The target is a DUF4309 domain-containing protein from Flavobacteriaceae.

Target sequence: MKKSNFIIPMLFFFAISCKAQNNSISKNQATINDHIVFKASSNFLIENFGQPESIESYFFETEDSSGEIYHYLGASFYLLDDKIDSFEIDSNLYNFTSNSISVGDSIDSIQNIYPFSYSNRENGEIIITFTDADYFISIHYDANDFIHKINLNVY

Starting binder sequence: MPTNKERFKAAQAIARDPNASREDLEAALRELEALFDDIMNDDDTGGISAESVAKLMEYVEYKLQ

Here is the predicted structure of the unmutated complex.
Amino acid sequence: MKKSNFIIPMLFFFAISCKAQNNSISKNQATINDHIVFKASSNFLIENFGQPESIESYFFETEDSSGEIYHYLGASFYLLDDKIDSFEIDSNLYNFTSNSISVGDSIDSIQNIYPFSYSNRENGEIIITFTDADYFISIHYDANDFIHKINLNVY
Amino acid sequence: MPTNKERFKAAQAIARDPNASREDLEAALRELEALFDDIMNDDDTGGISAESVAKLMEYVEYKLQ
């Protein structure tokens, strides 16, 4: 049985009643170093991030399809049909969103930007859903509340 | 009779349907719970990991809030 901040269902309903915005991100806000990466092509990746250190074949389990992983120092981009379908950032070399969320930051910064997602955090993970796609951002944090990984994932 | 992957994809289609009814979403959640248990209690995943199933369950729960 997991104790959560969900005495907060009352607060959650109250926030919804007050037109509190869901803590959501749009495709246009999904930027890495100010470049919109959602469904960006391999050419876009190379133009803006340079040559990958390696390219690896990958099977997308939830999509039943094959694609590739473009491996960069501190980040990996998963491409399906030559478009970024997901990514993983595990270094402070990259800023996520215009709000400059980075590996190594305290999750206190997420509280100010995505307060609903922050309050629902559990198991070392903050989930931010998209307003306009069946995707989510996972922000993984350690026992000291510092971010160590940021993922884009499909549902 | 349906494979674990087929069970996952059926629930995924419901979760991704913006017009899915609450009843459909609740049924999908129950199916995903059963699928998760089957994967955790059986040997092979049948092409879909417990992690993938758990994430889809979280999404369905989010839509039901």

All structures and changes in binding described here are computed predictions, not measurements.

Problem: Is K5R, in the binder's first helix, expected to increase affinity for the target?

Solution: No; essentially no change is expected. Binder K5 hydrogen-bonds to the backbone of target E61 and forms a salt bridge with target D64. Arginine keeps both and adds packing against D64, so either positive side chain seems to serve. The starting design remains the parent sequence, the best so far, on which each candidate is built.

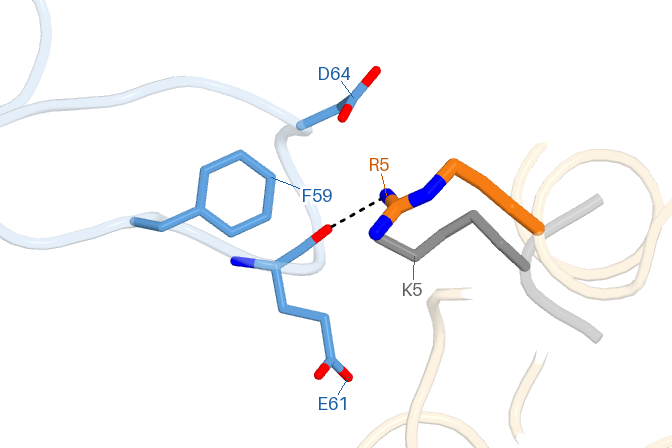
K5R near target F59, E61 and D64, with the old side chain gray, the new one orange and target residues blue. These views use one predicted model apiece and draw its polar contacts as dashes; a bond that most other predictions lack is treated as absent in the text.

Problem: How is predicted binding affected by S52A and L56E, both in helix 3?

Solution: Negatively, and the candidate is dropped. In the parent sequence, S52 hydrogen-bonds to target E61 and L56 rests against target Y155. The candidate cannot be placed reliably. Alanine lacks the hydroxyl, and glutamate puts charge at a hydrophobic contact; either could be responsible.

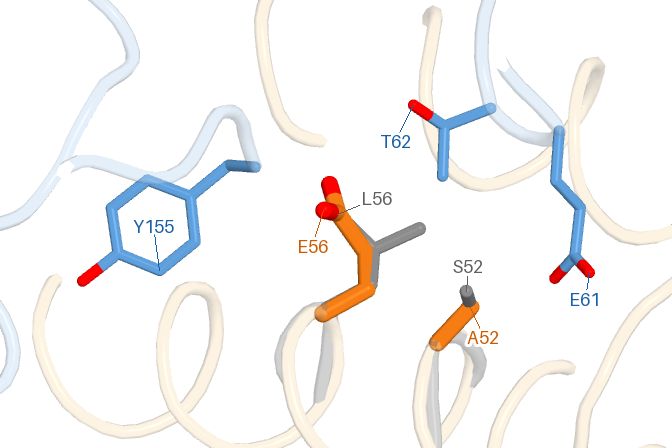
S52A and L56E overlaid on the parent's pose, with target E61, T62 and Y155.

Problem: Is a candidate with R16F in helix 1 and G47L in the loop before helix 3 worth synthesizing for tighter binding?

Solution: No, it is predicted to bind worse. Binder R16 pairs with target E63, lies against D134 and hydrogen-bonds to the backbone of Y155, while binder G47 only grazes target E61. No dependable binding mode emerges. Phenylalanine cannot make arginine's polar contacts, though leucine might also strain the loop.

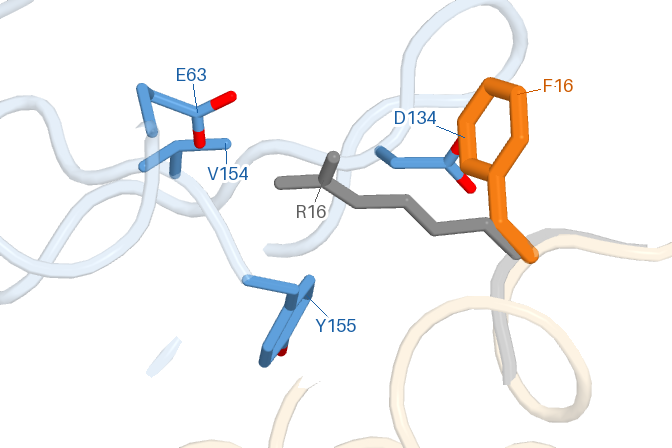
R16F overlaid on the parent's pose, with target E63, D134, V154 and Y155.

Problem: Can F8L in helix 1, together with Y62K in helix 3, be regarded as beneficial for engaging the target?

Solution: No, the pair is predicted to be detrimental. Binder F8 covers target T62, and binder Y62 both packs against and hydrogen-bonds to target T129. The candidate's placement is uncertain. Losing either aromatic surface could explain the decline.

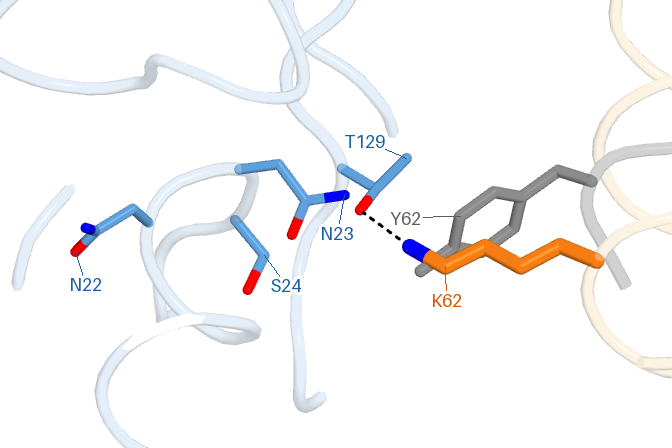
Y62K with target N22, N23, S24 and T129.

Problem: What does the loop replacement I48L do to the modelled strength of the complex?

Solution: Nothing notable, so I48 stays. Isoleucine leans on target E61, whereas leucine just brushes target T62. Binder S49 loses its hydrogen bonds to target E61, and R16 its salt bridge to target E63. Binder K55 gains packing on target I127, while binder E51 and E58 approach the like charges of target E125 and E122. These contacts do not explain the unchanged outcome.

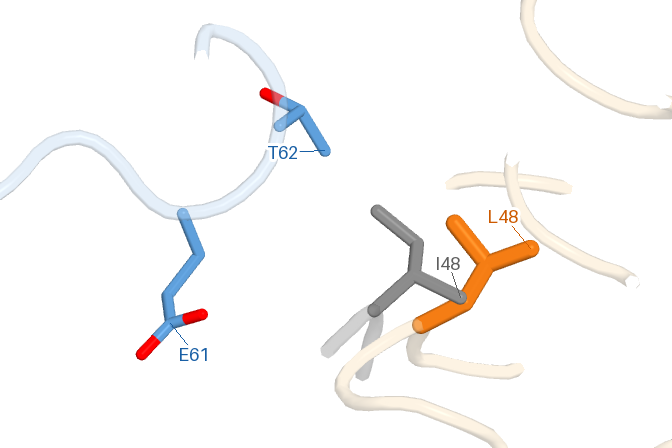
I48L with target E61 and T62.

Problem: Do K5G and R16Q, both in helix 1, give better predicted affinity than the parent sequence has?

Solution: No, poorer affinity. The replacements remove the charges that pair with target D64 and E63, and the model finds no convincing arrangement. This acidic loop plausibly favors positive partners, but glycine may also destabilize the helix.

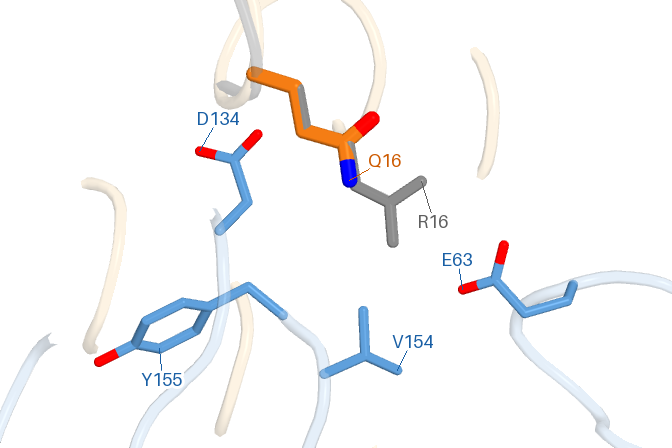
R16Q overlaid on the parent's pose, with target E63, D134, V154 and Y155.

Problem: Is Q12E, in helix 1, expected to increase affinity?

Solution: No; a decrease is expected. Binder Q12 hydrogen-bonds to the backbones of target T62 and Y155, whereas the candidate has no trustworthy pose. Glutamate is similar in shape but cannot donate hydrogen bonds, and its charge probably suits this acidic region poorly. Q12 stays.

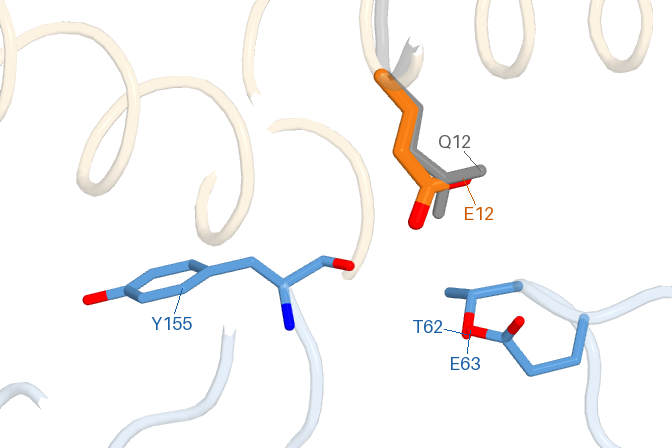
Q12E overlaid on the parent's pose, with target T62, E63 and Y155.

Problem: How is predicted binding affected by E58R, in helix 3?

Solution: Positively. Binder E58 sits near the like charge of target E125. Arginine forms a salt bridge there and packs against target I127, although binder K55 loses contact with target F136. Relief of repulsion is a likely reason, perhaps aided by the new contacts. This candidate becomes the parent sequence.

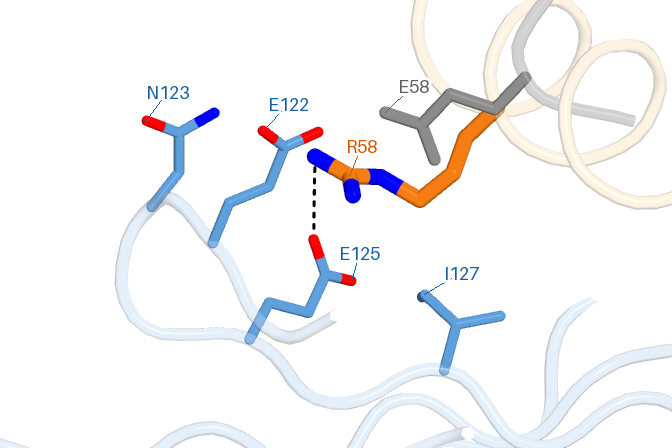
E58R with target E122, N123, E125 and I127.

Problem: Is the helix 3 candidate Y59D worth synthesizing for tighter binding?

Solution: No, it is predicted to bind far worse. Binder Y59 packs against target D134 and Y155 and hydrogen-bonds to D134. With aspartate, the binding mode is unresolved. Trading a large ring for a short acid beside another acid probably both removes packing and adds repulsion.

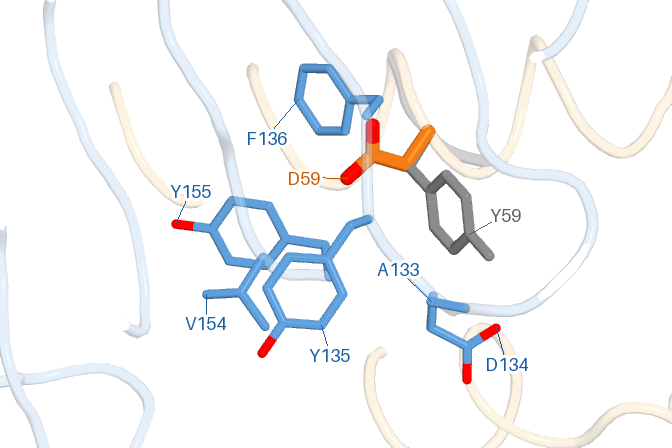
Y59D overlaid on the parent's pose, with target A133, D134, Y135, F136, V154 and Y155.

Problem: Can K9G in helix 1, together with Y62Q in helix 3, be regarded as beneficial?

Solution: No, the pair is predicted to be highly detrimental. In the parent sequence, binder K9 hydrogen-bonds to the backbone of target T62, and binder Y62 rests on target T129. The candidate cannot be positioned with confidence. Losing either contact, or loosening the helix with glycine, could be the cause.

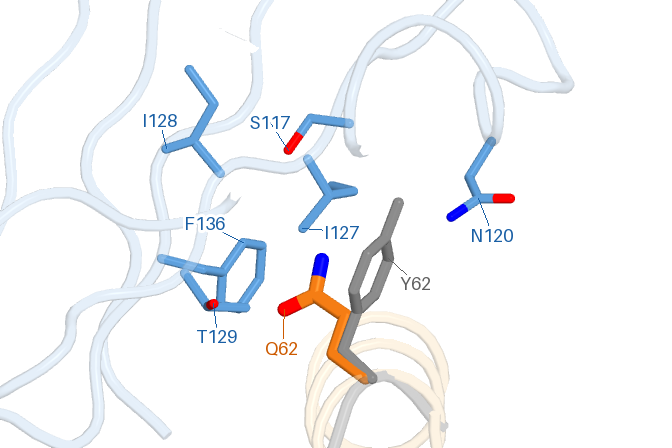
Y62Q overlaid on the parent's pose, with target S117, N120, I127, I128, T129 and F136.

Problem: What do F8L and I48L together do to the modelled strength of the complex?

Solution: They weaken it greatly. Binder F8 and I48 pack against target T62 and E61, respectively, and the candidate has no reliable fit. I48L alone is neutral in the starting design, so suspicion falls on losing the ring at position 8, although the combination could also matter.

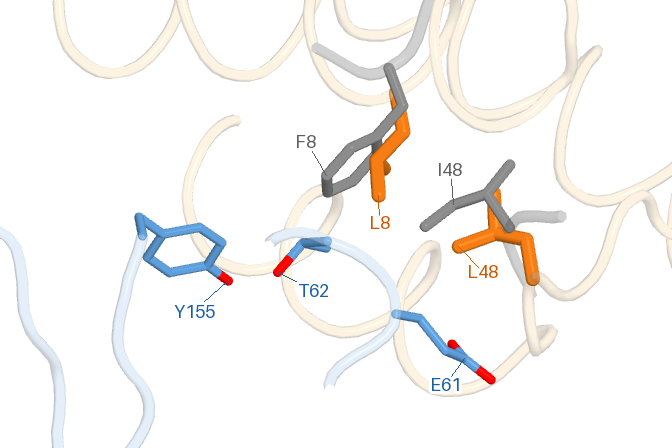
I48L and F8L with target E61, T62 and Y155.

Problem: Do I48K and Y62S give better predicted affinity than the parent sequence has?

Solution: No, poorer affinity. The binder shifts. Position 48 leaves target E61, and the lysine packs against target Y58 and Y78, hydrogen-bonding to Y58 and N153. Binder S62 holds no steady contact where tyrosine met target T129. Binder N4 and K5 find new contacts along target residues 61–63, but K5 loses its bonds to target E61 and D64, and K9 its bond to target T62. The gains apparently do not cover the losses.

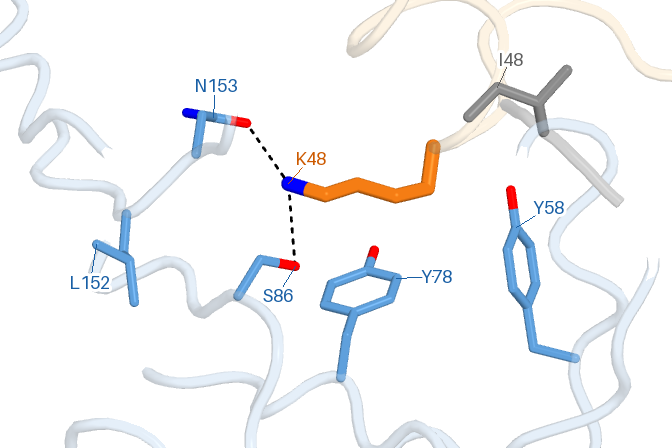
I48K with the old binder overlaid on the new pose, showing target Y58, Y78, S86, L152 and N153.

Problem: Are K5R and R16L together expected to increase affinity?

Solution: No; a large decrease is expected, with no credible pose. In the parent sequence, K5 engages target E61 and D64, and R16 pairs with target E63. Since K5R alone is tolerated in the starting design, the uncharged leucine at position 16 is the likelier cause.

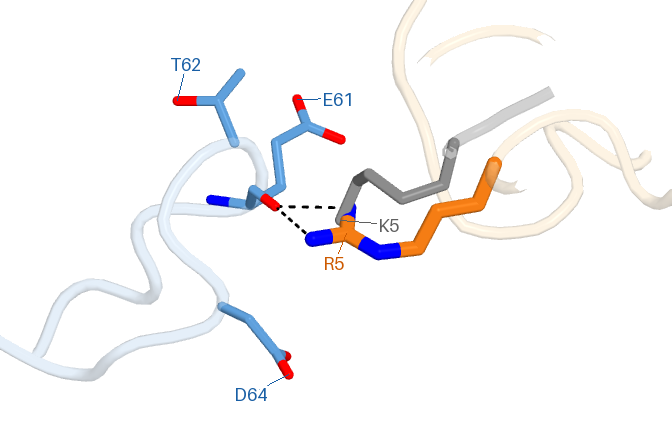
K5R with target E61, T62 and D64.

Problem: How is predicted binding affected by R58S and E61R, both in the binder's helix 3?

Solution: Positively. Serine hydrogen-bonds to target E125, replacing arginine's salt bridge and its packing on target I127. Binder position 61, previously without steady contact, now lightly touches target E122. Binder Q12, R16 and Y59 gain contacts with target Y155, while R16 lets go of target E63 and Y59 of target D134. Removing another acid near the target's glutamates may help, but neither replacement is tested alone. Both enter the parent sequence.

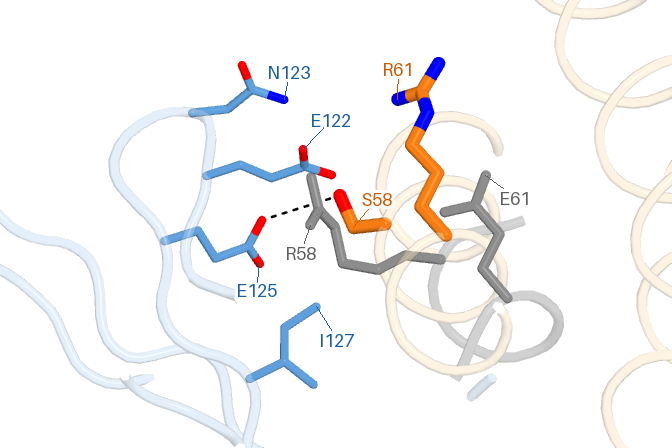
R58S and E61R with target E122, N123, E125 and I127.

Problem: Is a candidate with F8W in helix 1 and T45N in the loop worth synthesizing for tighter binding?

Solution: Yes, the prediction suggests it is. Tryptophan packs against target T62 as phenylalanine does, and position 45 makes no lasting target contact either way. Binder K9 loses its hydrogen bond to target T62. A broader ring may pack better, but the contacts do not settle which replacement helps. Both are carried forward.

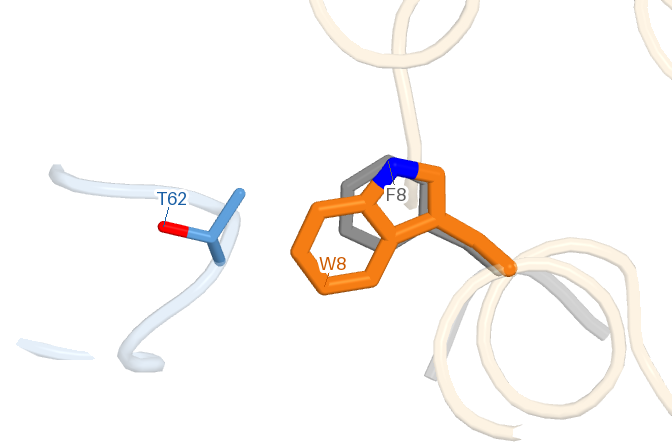
F8W with target T62.

Problem: Can S52N and A54G, both in helix 3, be regarded as beneficial?

Solution: No, they are predicted to be inconsequential and are not kept. Asparagine preserves serine's hydrogen bond to target E61, and both it and binder K5 gain packing on target T62. Position 54 has no steady target contact before or after. The extra packing brings no evident net benefit.

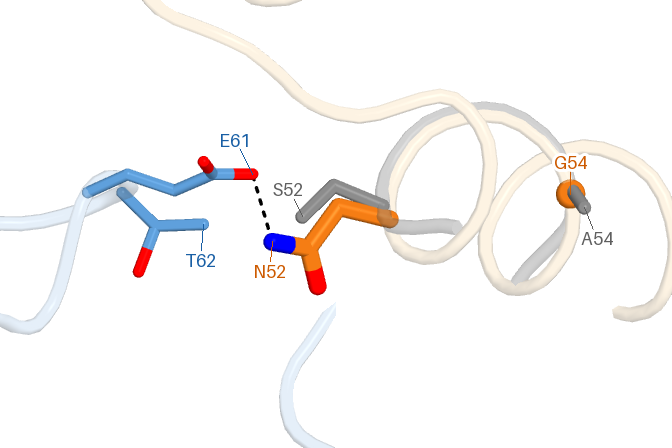
S52N and A54G with target E61 and T62.

Problem: What do M40L in helix 2 and S52N do to the modelled strength of the complex?

Solution: Nothing notable, and the parent sequence stands. Neither residue at position 40 steadily contacts the target. Binder N52 again bonds to target E61 and touches T62, and binder Y62 gains a hydrogen bond to target N23. Either small hydrogen-bond donor appears acceptable at position 52.

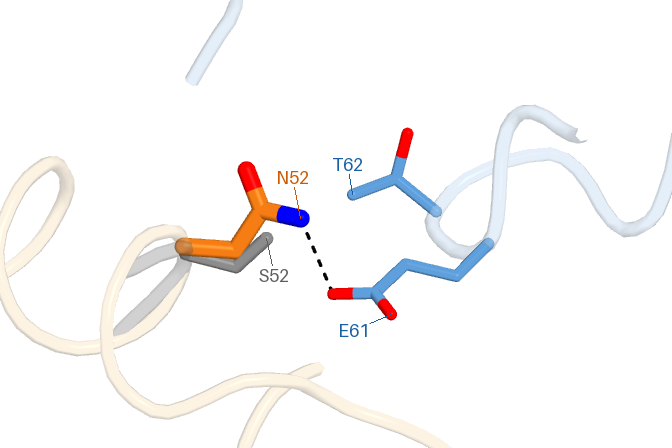
S52N with target E61 and T62.

Problem: Does R16N give better predicted affinity than the parent sequence has?

Solution: No, much poorer affinity. Binder R16 now packs against target D134 and Y155, forms a salt bridge with D134 and hydrogen-bonds to the backbone of Y155. Asparagine retains only the Y155 packing. Binder A15 also loses target Y155, and binder Y62 loses target S117. Arginine's reach and charge both seem important, consistent with the other replacements at this position.

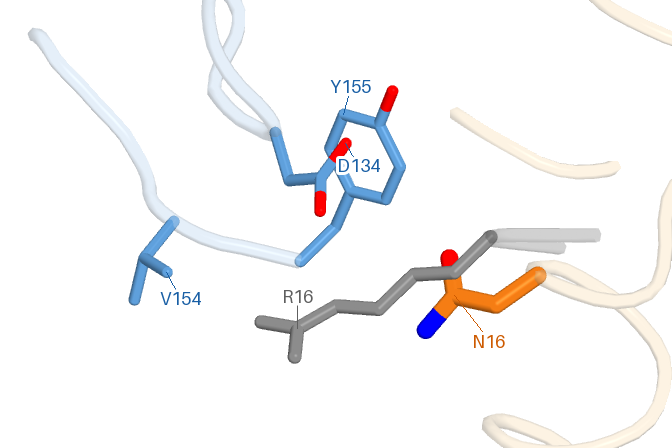
R16N with target D134, V154 and Y155.

The best design overall carries F8W, T45N, E58S and E61R. It has a confidently modelled interface and is predicted to bind far better than the starting design.

Final binder sequence: MPTNKERWKAAQAIARDPNASREDLEAALRELEALFDDIMNDDDNGGISAESVAKLMSYVRYKLQ

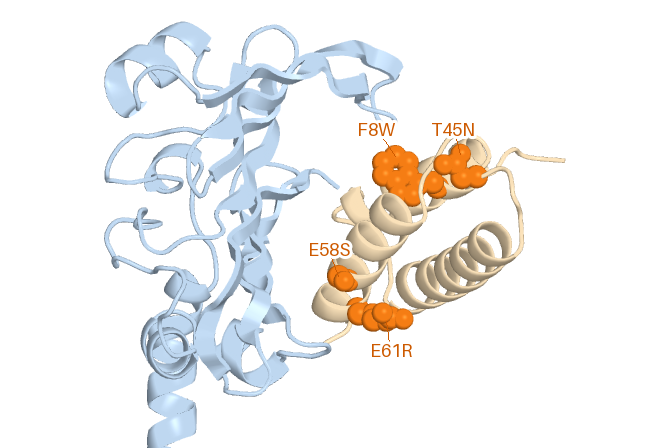
The final complex, with the target pale blue, the binder pale orange and side chains that differ from the start as orange spheres.

The predictions favor a binder that meets this target's acidic loops with positive charges and hydrogen-bond donors. That means lysine or arginine at binder position 5 for target D64, arginine at 16 for target D134, and serine or asparagine at 52 for target E61, which binder I48 and S49 also contact. Near target E125, position 58 does better with arginine, or with serine accompanied by binder R61, than with glutamate.

The predictions also favor close packing around target Y155, supplied by binder Q12, A15, R16, L56 and Y59. Aromatic rings appear useful at binder position 8, over target T62, and at 62, against target F116, S117, N120, I127 and T129, though the evidence for both comes from paired replacements. The changes to avoid are acids at binder positions 12, 58 and 59, loss of R16, and probably smaller, nonaromatic side chains at 8 and 62.